# Nanobody mutations against Fleli_1933

The target is UPF0102 protein Fleli_1933, from Cytophagales.

Target sequence: MSKESKPTQKQILGKKGEELAVNFLIEKGFEKLESNFRAGKGSGSNGEIDIIVKKENVIHFVEVKTRKNNNFGNPEEFVSEAQANKISQTAELFLYNYEEQTQQEFKGFIQFDIISILFEKDILKEIVHLEDAF

Starting nanobody, numbered sequentially along the chain: QVQLVESGGGLVQPGGRLRLSCAASGFRSYLYPMQWYRQSPGTERELVAAIDMWRPKTDYGDSVKGRFTISRDNAKTTVYLEMNSLKPEDTATYYCSAPRWSREYWGRGTQVTVSS

Here is the predicted structure of the unmutated complex.
Amino acid sequence: MSKESKPTQKQILGKKGEELAVNFLIEKGFEKLESNFRAGKGSGSNGEIDIIVKKENVIHFVEVKTRKNNNFGNPEEFVSEAQANKISQTAELFLYNYEEQTQQEFKGFIQFDIISILFEKDILKEIVHLEDAF
Amino acid sequence: QVQLVESGGGLVQPGGRLRLSCAASGFRSYLYPMQWYRQSPGTERELVAAIDMWRPKTDYGDSVKGRFTISRDNAKTTVYLEMNSLKPEDTATYYCSAPRWSREYWGRGTQVTVSS
Repeated sequence: MSKESKPTQKQILGKKGEELAVNFLIEKGFEKLESNFRAGKGSGSNGEIDIIVKKENVIHFVEVKTRKNNNFGNPEEFVSEAQANKISQTAELFLYNYEEQTQQEFKGFIQFDIISILFEKDILKEIVHLEDAF
Repeated sequence: QVQLVESGGGLVQPGGRLRLSCAASGFRSYLYPMQWYRQSPGTERELVAAIDMWRPKTDYGDSVKGRFTISRDNAKTTVYLEMNSLKPEDTATYYCSAPRWSREYWGRGTQVTVSS
């Protein structure tokens, strides 16, 4: 199977959710730094960060989650401890690359956020930005 | 819920040593700086030591340089303050802190008393 095959329905829906989240963040004044950032080549999904944005001196590492009901649970229901650790390792690599790119030590703050998107019957109902969620 | 819990305080004689611990919970990521502060009654809270988010970089208040050492465990969930050559003026409540953009998280403190 070719690496350039047509995306699956799940991949299409996931990409739409990420696009909605990026647009939401940009409208709130965030600057997009990266999307779908990985620690290495290939599909290292557990180490991938969905969206990386910056506002003022804060870099936000954002995980996008979709849900189909109003049950909005605790942050650990969105991001497991194991996933949070992998995201943290990937964020360290991003920060290293960011300092190399800018030629400066990053002296600001970082946050790990969740954007929760509610779809009911394929209709967008709600976008919630959980800052400092994990 | 984010919590910082200090332990290891107590009564010690001048010249003695103590090791304080700060256990962080509710932070799902280890990428956060940590600090130790202290406060004696009637004084302002002062910075004792700080450790960077991921780099091996530490900072110390002038009055404790050479005597105190801040460190993290391998899992980066616990921060320590090794206190050597303790003096009566080190008597204070010691607090750990995790500064974040939107707020600072503080522990409840642990008492250190240096007295003969």

Nothing here is measured in a lab: every structure and outcome is a computational prediction.

## The CDR1 and CDR3 contacts

Problem: What verdict would you give the nanobody mutations S29L, R100H and S102N, made together?

Solution: Strongly unfavourable; predicted binding plunges. In the starting design, our incumbent, S29 hydrogen-bonds to target S88, R100 forms a salt bridge with target D132, and S102 grazes target Q111. Leucine cannot supply that hydrogen bond, and histidine is usually uncharged, but the mutant has no reliable pose and no single mutation can be blamed.

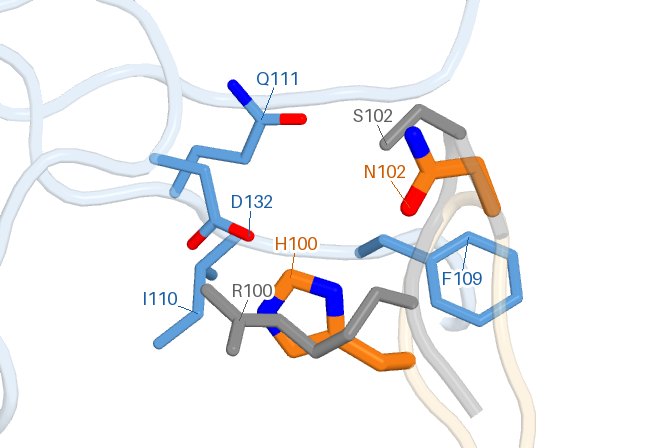
R100H and S102N near target F109, Q111 and D132, with old side chains gray, new ones orange and target residues blue. These views use one predicted model apiece and draw its polar contacts as dashes; the text follows the consensus of the predictions, so the two can differ.

Problem: Is the L31P mutant a predicted upgrade or downgrade?

Solution: A large downgrade. L31 in CDR1 nestles against target S88, E92, I110 and F112. With proline the model finds no convincing placement, perhaps because the short ring cannot fill that partly hydrophobic site and constrains the loop.

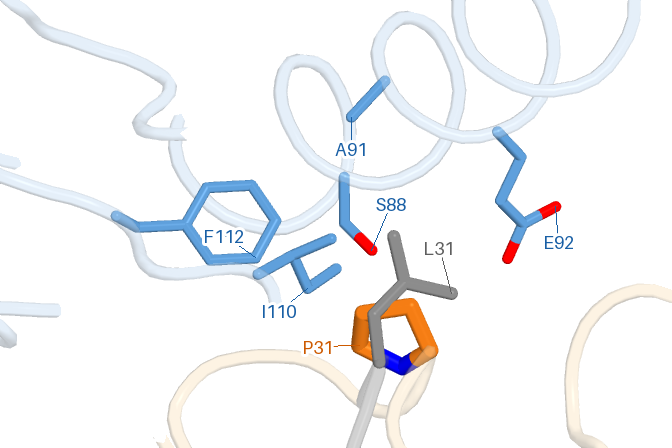
L31P beside target S88, E92, I110 and F112.

## The CDR2 and CDR3 surfaces

Problem: In what direction, if any, would P56R move predicted binding?

Solution: Downward. P56 in CDR2 has no lasting target contact, and the mutant's pose is uncertain, so contacts cannot explain the drop.

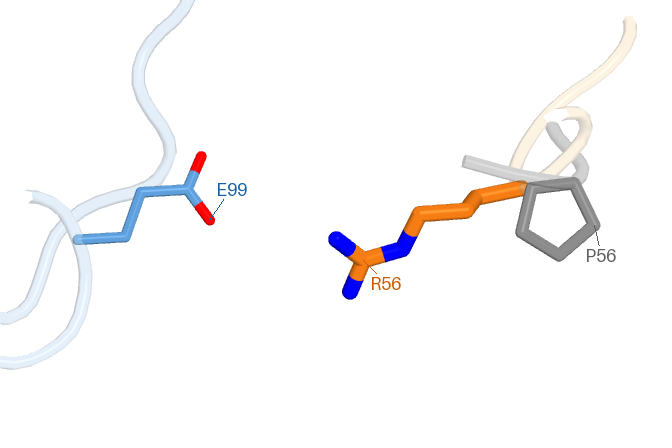
P56R, overlaid on the incumbent's pose, near target E99.

Problem: How would you judge W101R?

Solution: Neutral; predicted binding is about flat, and the incumbent stays. W101 in CDR3 rests on target E56, V58 and F109. Arginine still lies against the latter two, adding a hydrogen bond to target Q111 and a salt bridge to target E131. These polar bonds plausibly compensate for the lost ring.

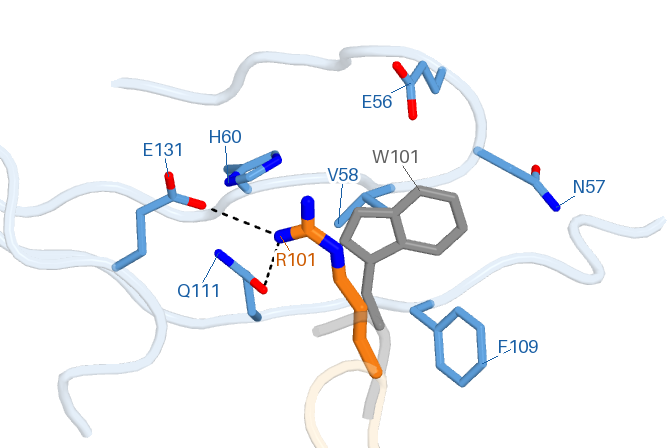
W101R among target V58, F109, Q111 and E131.

Problem: Do R28N, W101Q and Y105K together make an upgrade or a downgrade?

Solution: A steep predicted downgrade, with no dependable pose. In the incumbent, R28 in CDR1 touches target E76 and F134 and hydrogen-bonds to the backbone of target V79 and S80, while Y105 in CDR3 brushes target D132. Shortening both R28 and W101 may sacrifice too much contact, though the effects are inseparable.

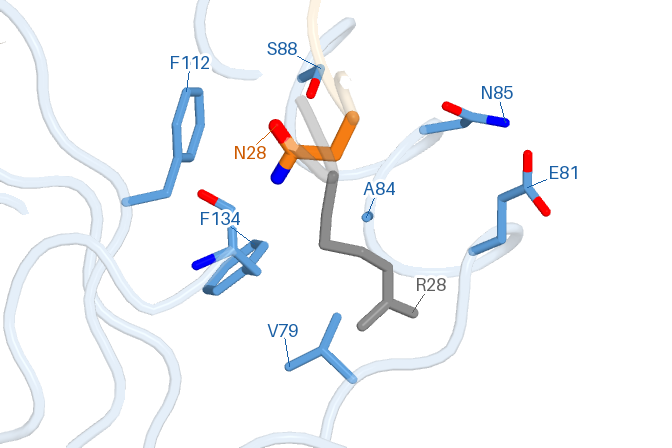
R28N near target V79, E81, N85 and F134.

Problem: Which way, if any, would S102R move binding?

Solution: Upward, by prediction, and this mutant becomes the incumbent. S102 in CDR3 only skims target Q111, and arginine finds no steady partner, so direct contacts leave the gain unexplained.

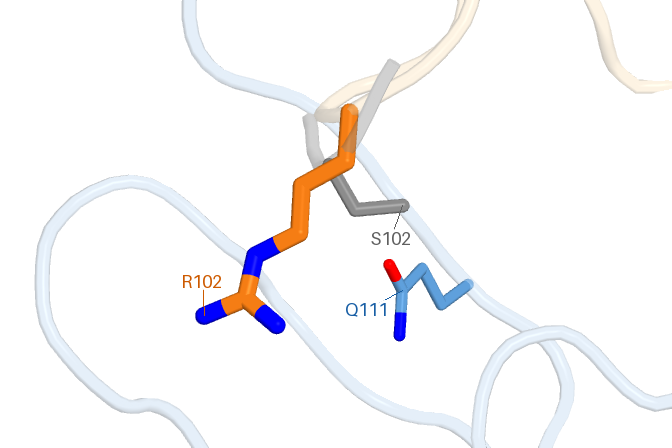
S102R beside target Q111.

## The target helix around E92 and Y96

Problem: What is your verdict on Y30F?

Solution: Unfavourable; predicted binding goes down. Y30 in CDR1 leans on target S88 and Q89, hydrogen-bonding to the latter's backbone and to target E92. Phenylalanine merely grazes S88, and binder R55 loses a salt bridge to target E105. The missing hydroxyl probably helps seat the ring against this polar stretch.

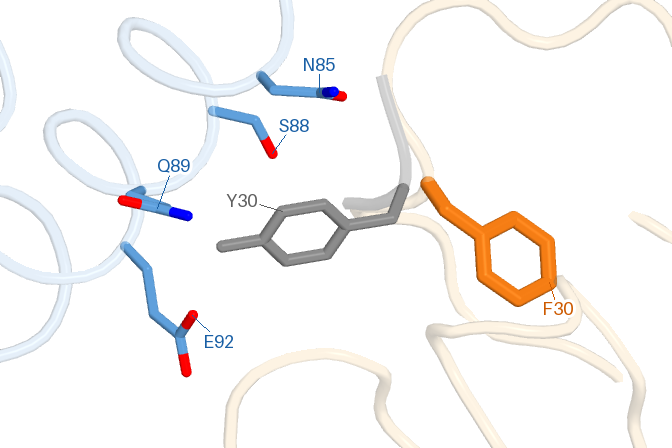
Y30F against target S88, Q89 and E92.

Problem: With R102 in place, is P56R an upgrade or a downgrade?

Solution: A large predicted downgrade. Proline lightly touches target Y96; arginine holds nothing steadily. Binder R102 gains a salt bridge to target E56, while binder R28 and S29 lose hydrogen bonds to target V79 and S88. The nanobody seems to shift, though that need not explain the fall.

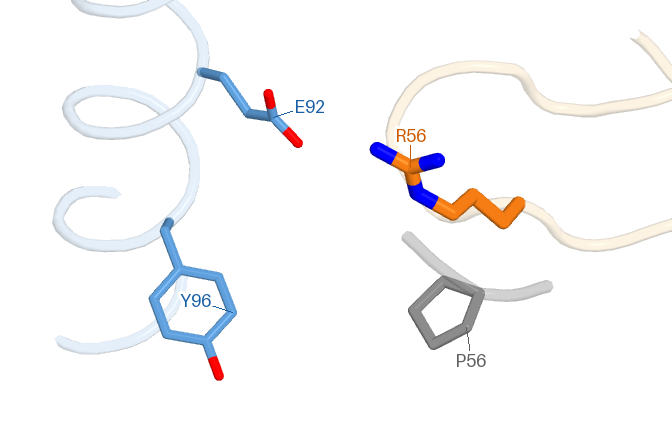
P56R near target E92 and Y96.

Problem: Where would Y30F, W54L and W101R together move binding?

Solution: Sharply downward in the prediction, with no trustworthy pose. The mutations remove Y30's hydroxyl, the CDR2 ring lying on target E92, L95 and Y96, and the CDR3 ring lying on target V58, F109 and Q111. Y30F is costly alone and may contribute, but the shares are unknown.

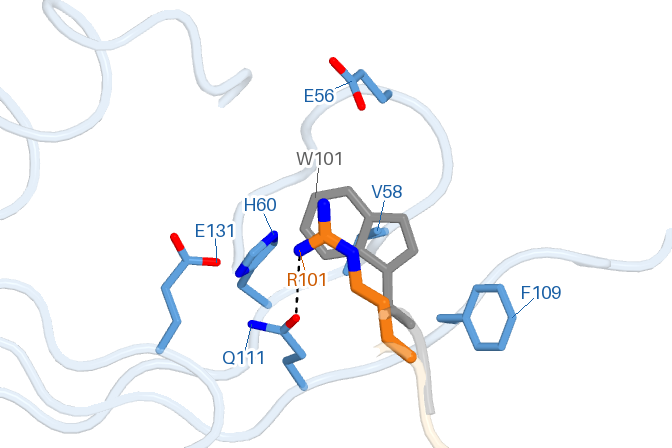
W101R near target V58, F109, Q111 and E131.

Problem: What verdict would you give D52R, W54L and K57R, all in CDR2?

Solution: Favourable; predicted binding goes up, and all three join the incumbent. D52 sits near the like-charged target E105; arginine turns that into a salt bridge, although it approaches the positive target K107. Leucine retains W54's packing on target L95 and Y96 and its backbone hydrogen bond to Y96. K57 pairs with target E105, whereas R57 also reaches target E99. Better charge matching is a likely reason, but no mutation is tested alone.

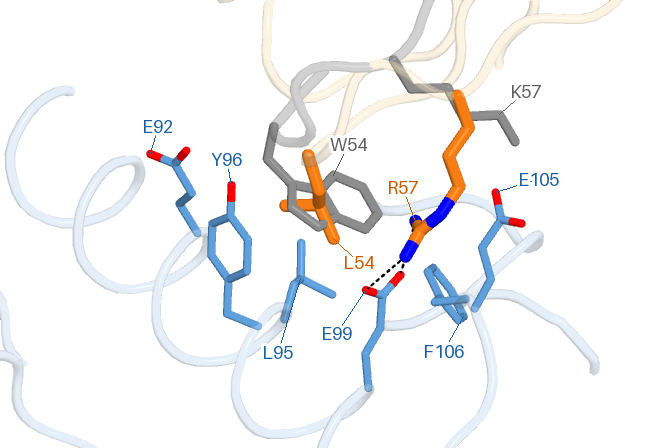
W54L and K57R beside target L95, Y96, E99 and E105.

## Hydrophobic patches and their acidic borders

Problem: Is the mutant with L31Q, R55Y and R100Y an upgrade or a downgrade?

Solution: A severe predicted downgrade, leaving the pose unresolved. Glutamine brings a polar group to L31's site by target I110 and F112. Tyrosines cannot reproduce the salt bridges from R55 to target E100 and from R100 to target D132. Any of these changes could matter.

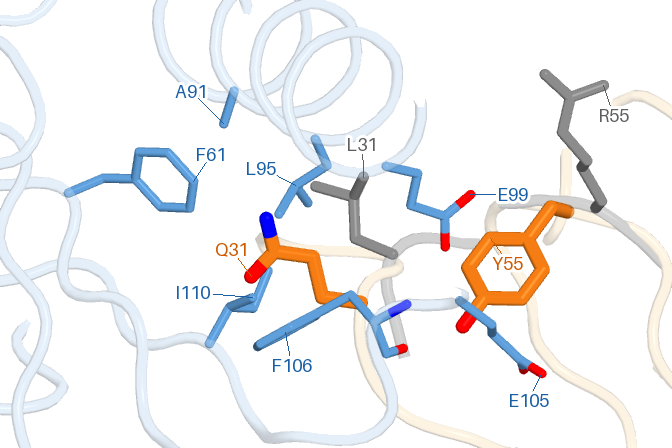
L31Q and R55Y, overlaid on the incumbent's pose, near target L95, E99, E105 and I110.

Problem: In what direction, if any, would L54I move binding?

Solution: No direction; predicted binding roughly stays put, and leucine remains. Isoleucine also covers target L95 and Y96, though the backbone hydrogen bond to Y96 disappears. Either hydrophobic shape apparently serves.

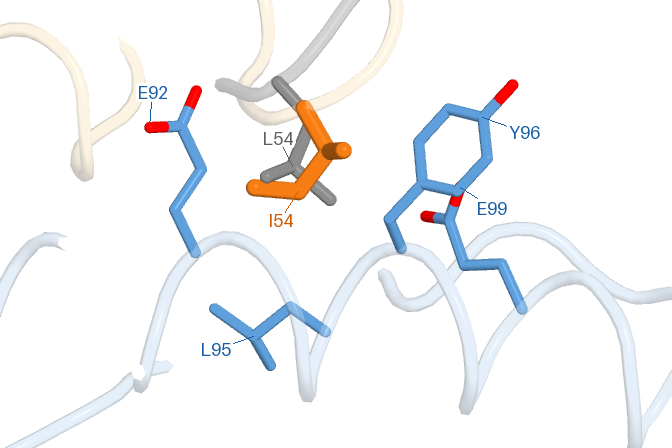
L54I against target L95 and Y96.

Problem: How would you judge P56R, now alongside R52, L54 and R57?

Solution: Favourable; predicted binding rises, giving a new incumbent. Neither proline nor arginine contacts the target steadily. Binder Y30 loses packing on target E92, and binder R102 gains a salt bridge to target E56. That bridge also appears when P56R fares badly, so it cannot be the whole explanation. The effect seems to depend on the surrounding CDR2 residues.

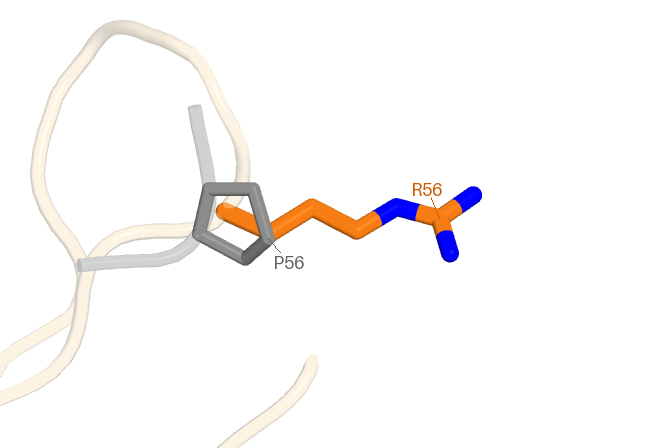
P56R, with no target residue close enough to be drawn.

Problem: Do L54W, W101G and R103D together make an upgrade or a downgrade?

Solution: A large predicted downgrade, without a credible pose. Tryptophan adds bulk where L54 meets target L95, Y96 and E99, and R103 in CDR3 has no steady contact to lose. Glycine strips away the side chain covering target E56, V58 and F109, making it a plausible but unproven culprit.

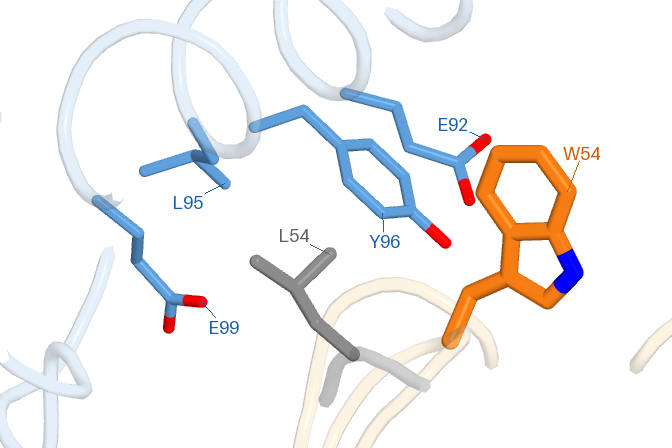
L54W, overlaid on the incumbent's pose, near target L95, Y96 and E99.

Problem: Which way, if any, would L31T move binding?

Solution: Far downward, the model predicts. Of leucine's target partners, S88, E92, I110 and F112, threonine keeps only I110, and binder R28 loses its hydrogen bond to target N85. As with proline, a shorter side chain seems unable to span this site.

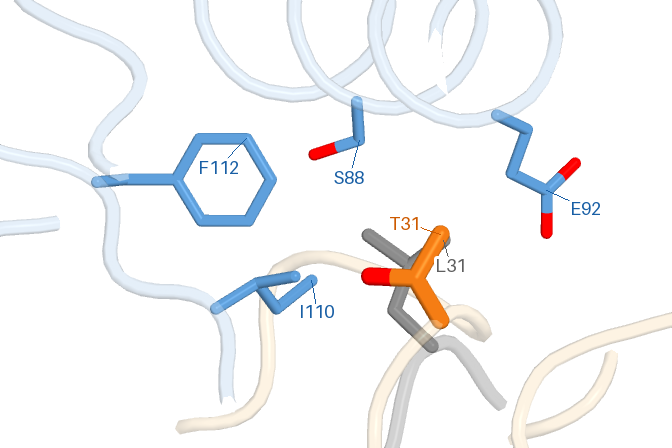
L31T beside target S88, E92, I110 and F112.

## What the target wants

The best design carries D52R, W54L, P56R, K57R and S102R. Its predicted binding is far better than the starting design's, and its interface is modelled with confidence.

Best nanobody: QVQLVESGGGLVQPGGRLRLSCAASGFRSYLYPMQWYRQSPGTERELVAAIRMLRRRTDYGDSVKGRFTISRDNAKTTVYLEMNSLKPEDTATYYCSAPRWRREYWGRGTQVTVSS

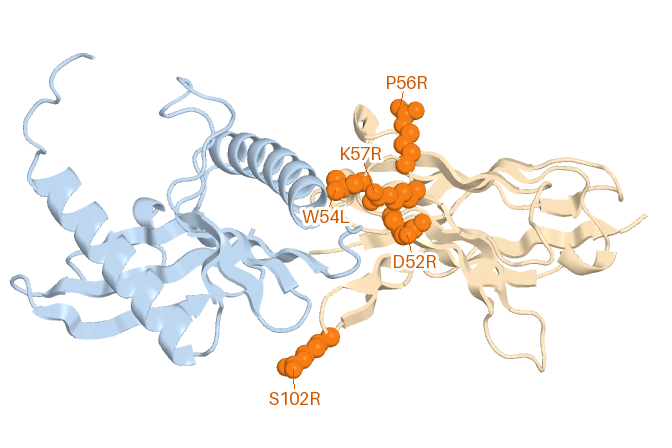
The final complex, with the target pale blue, the nanobody pale orange and mutated side chains as orange spheres.

The predictions favor hydrophobic contacts bordered by positive charge. Binder L31 fits against target I110 and F112, while leucine or isoleucine at binder position 54 covers target L95 and Y96. Binder position 101 suits a large side chain over target V58 and F109, with tryptophan and arginine comparable in the starting design.

Around these, binder R52, R55 and R57 engage the acidic cluster of target E99, E100 and E105. Binder R28, R100 and R102 pair with target E81, D132 and E56, respectively.

The predictions discourage shortening binder L31, removing binder Y30's hydroxyl and, less certainly, shrinking W101 or placing an acid opposite target E105. They favor arginine at binder position 56 only once the neighboring CDR2 mutations are present.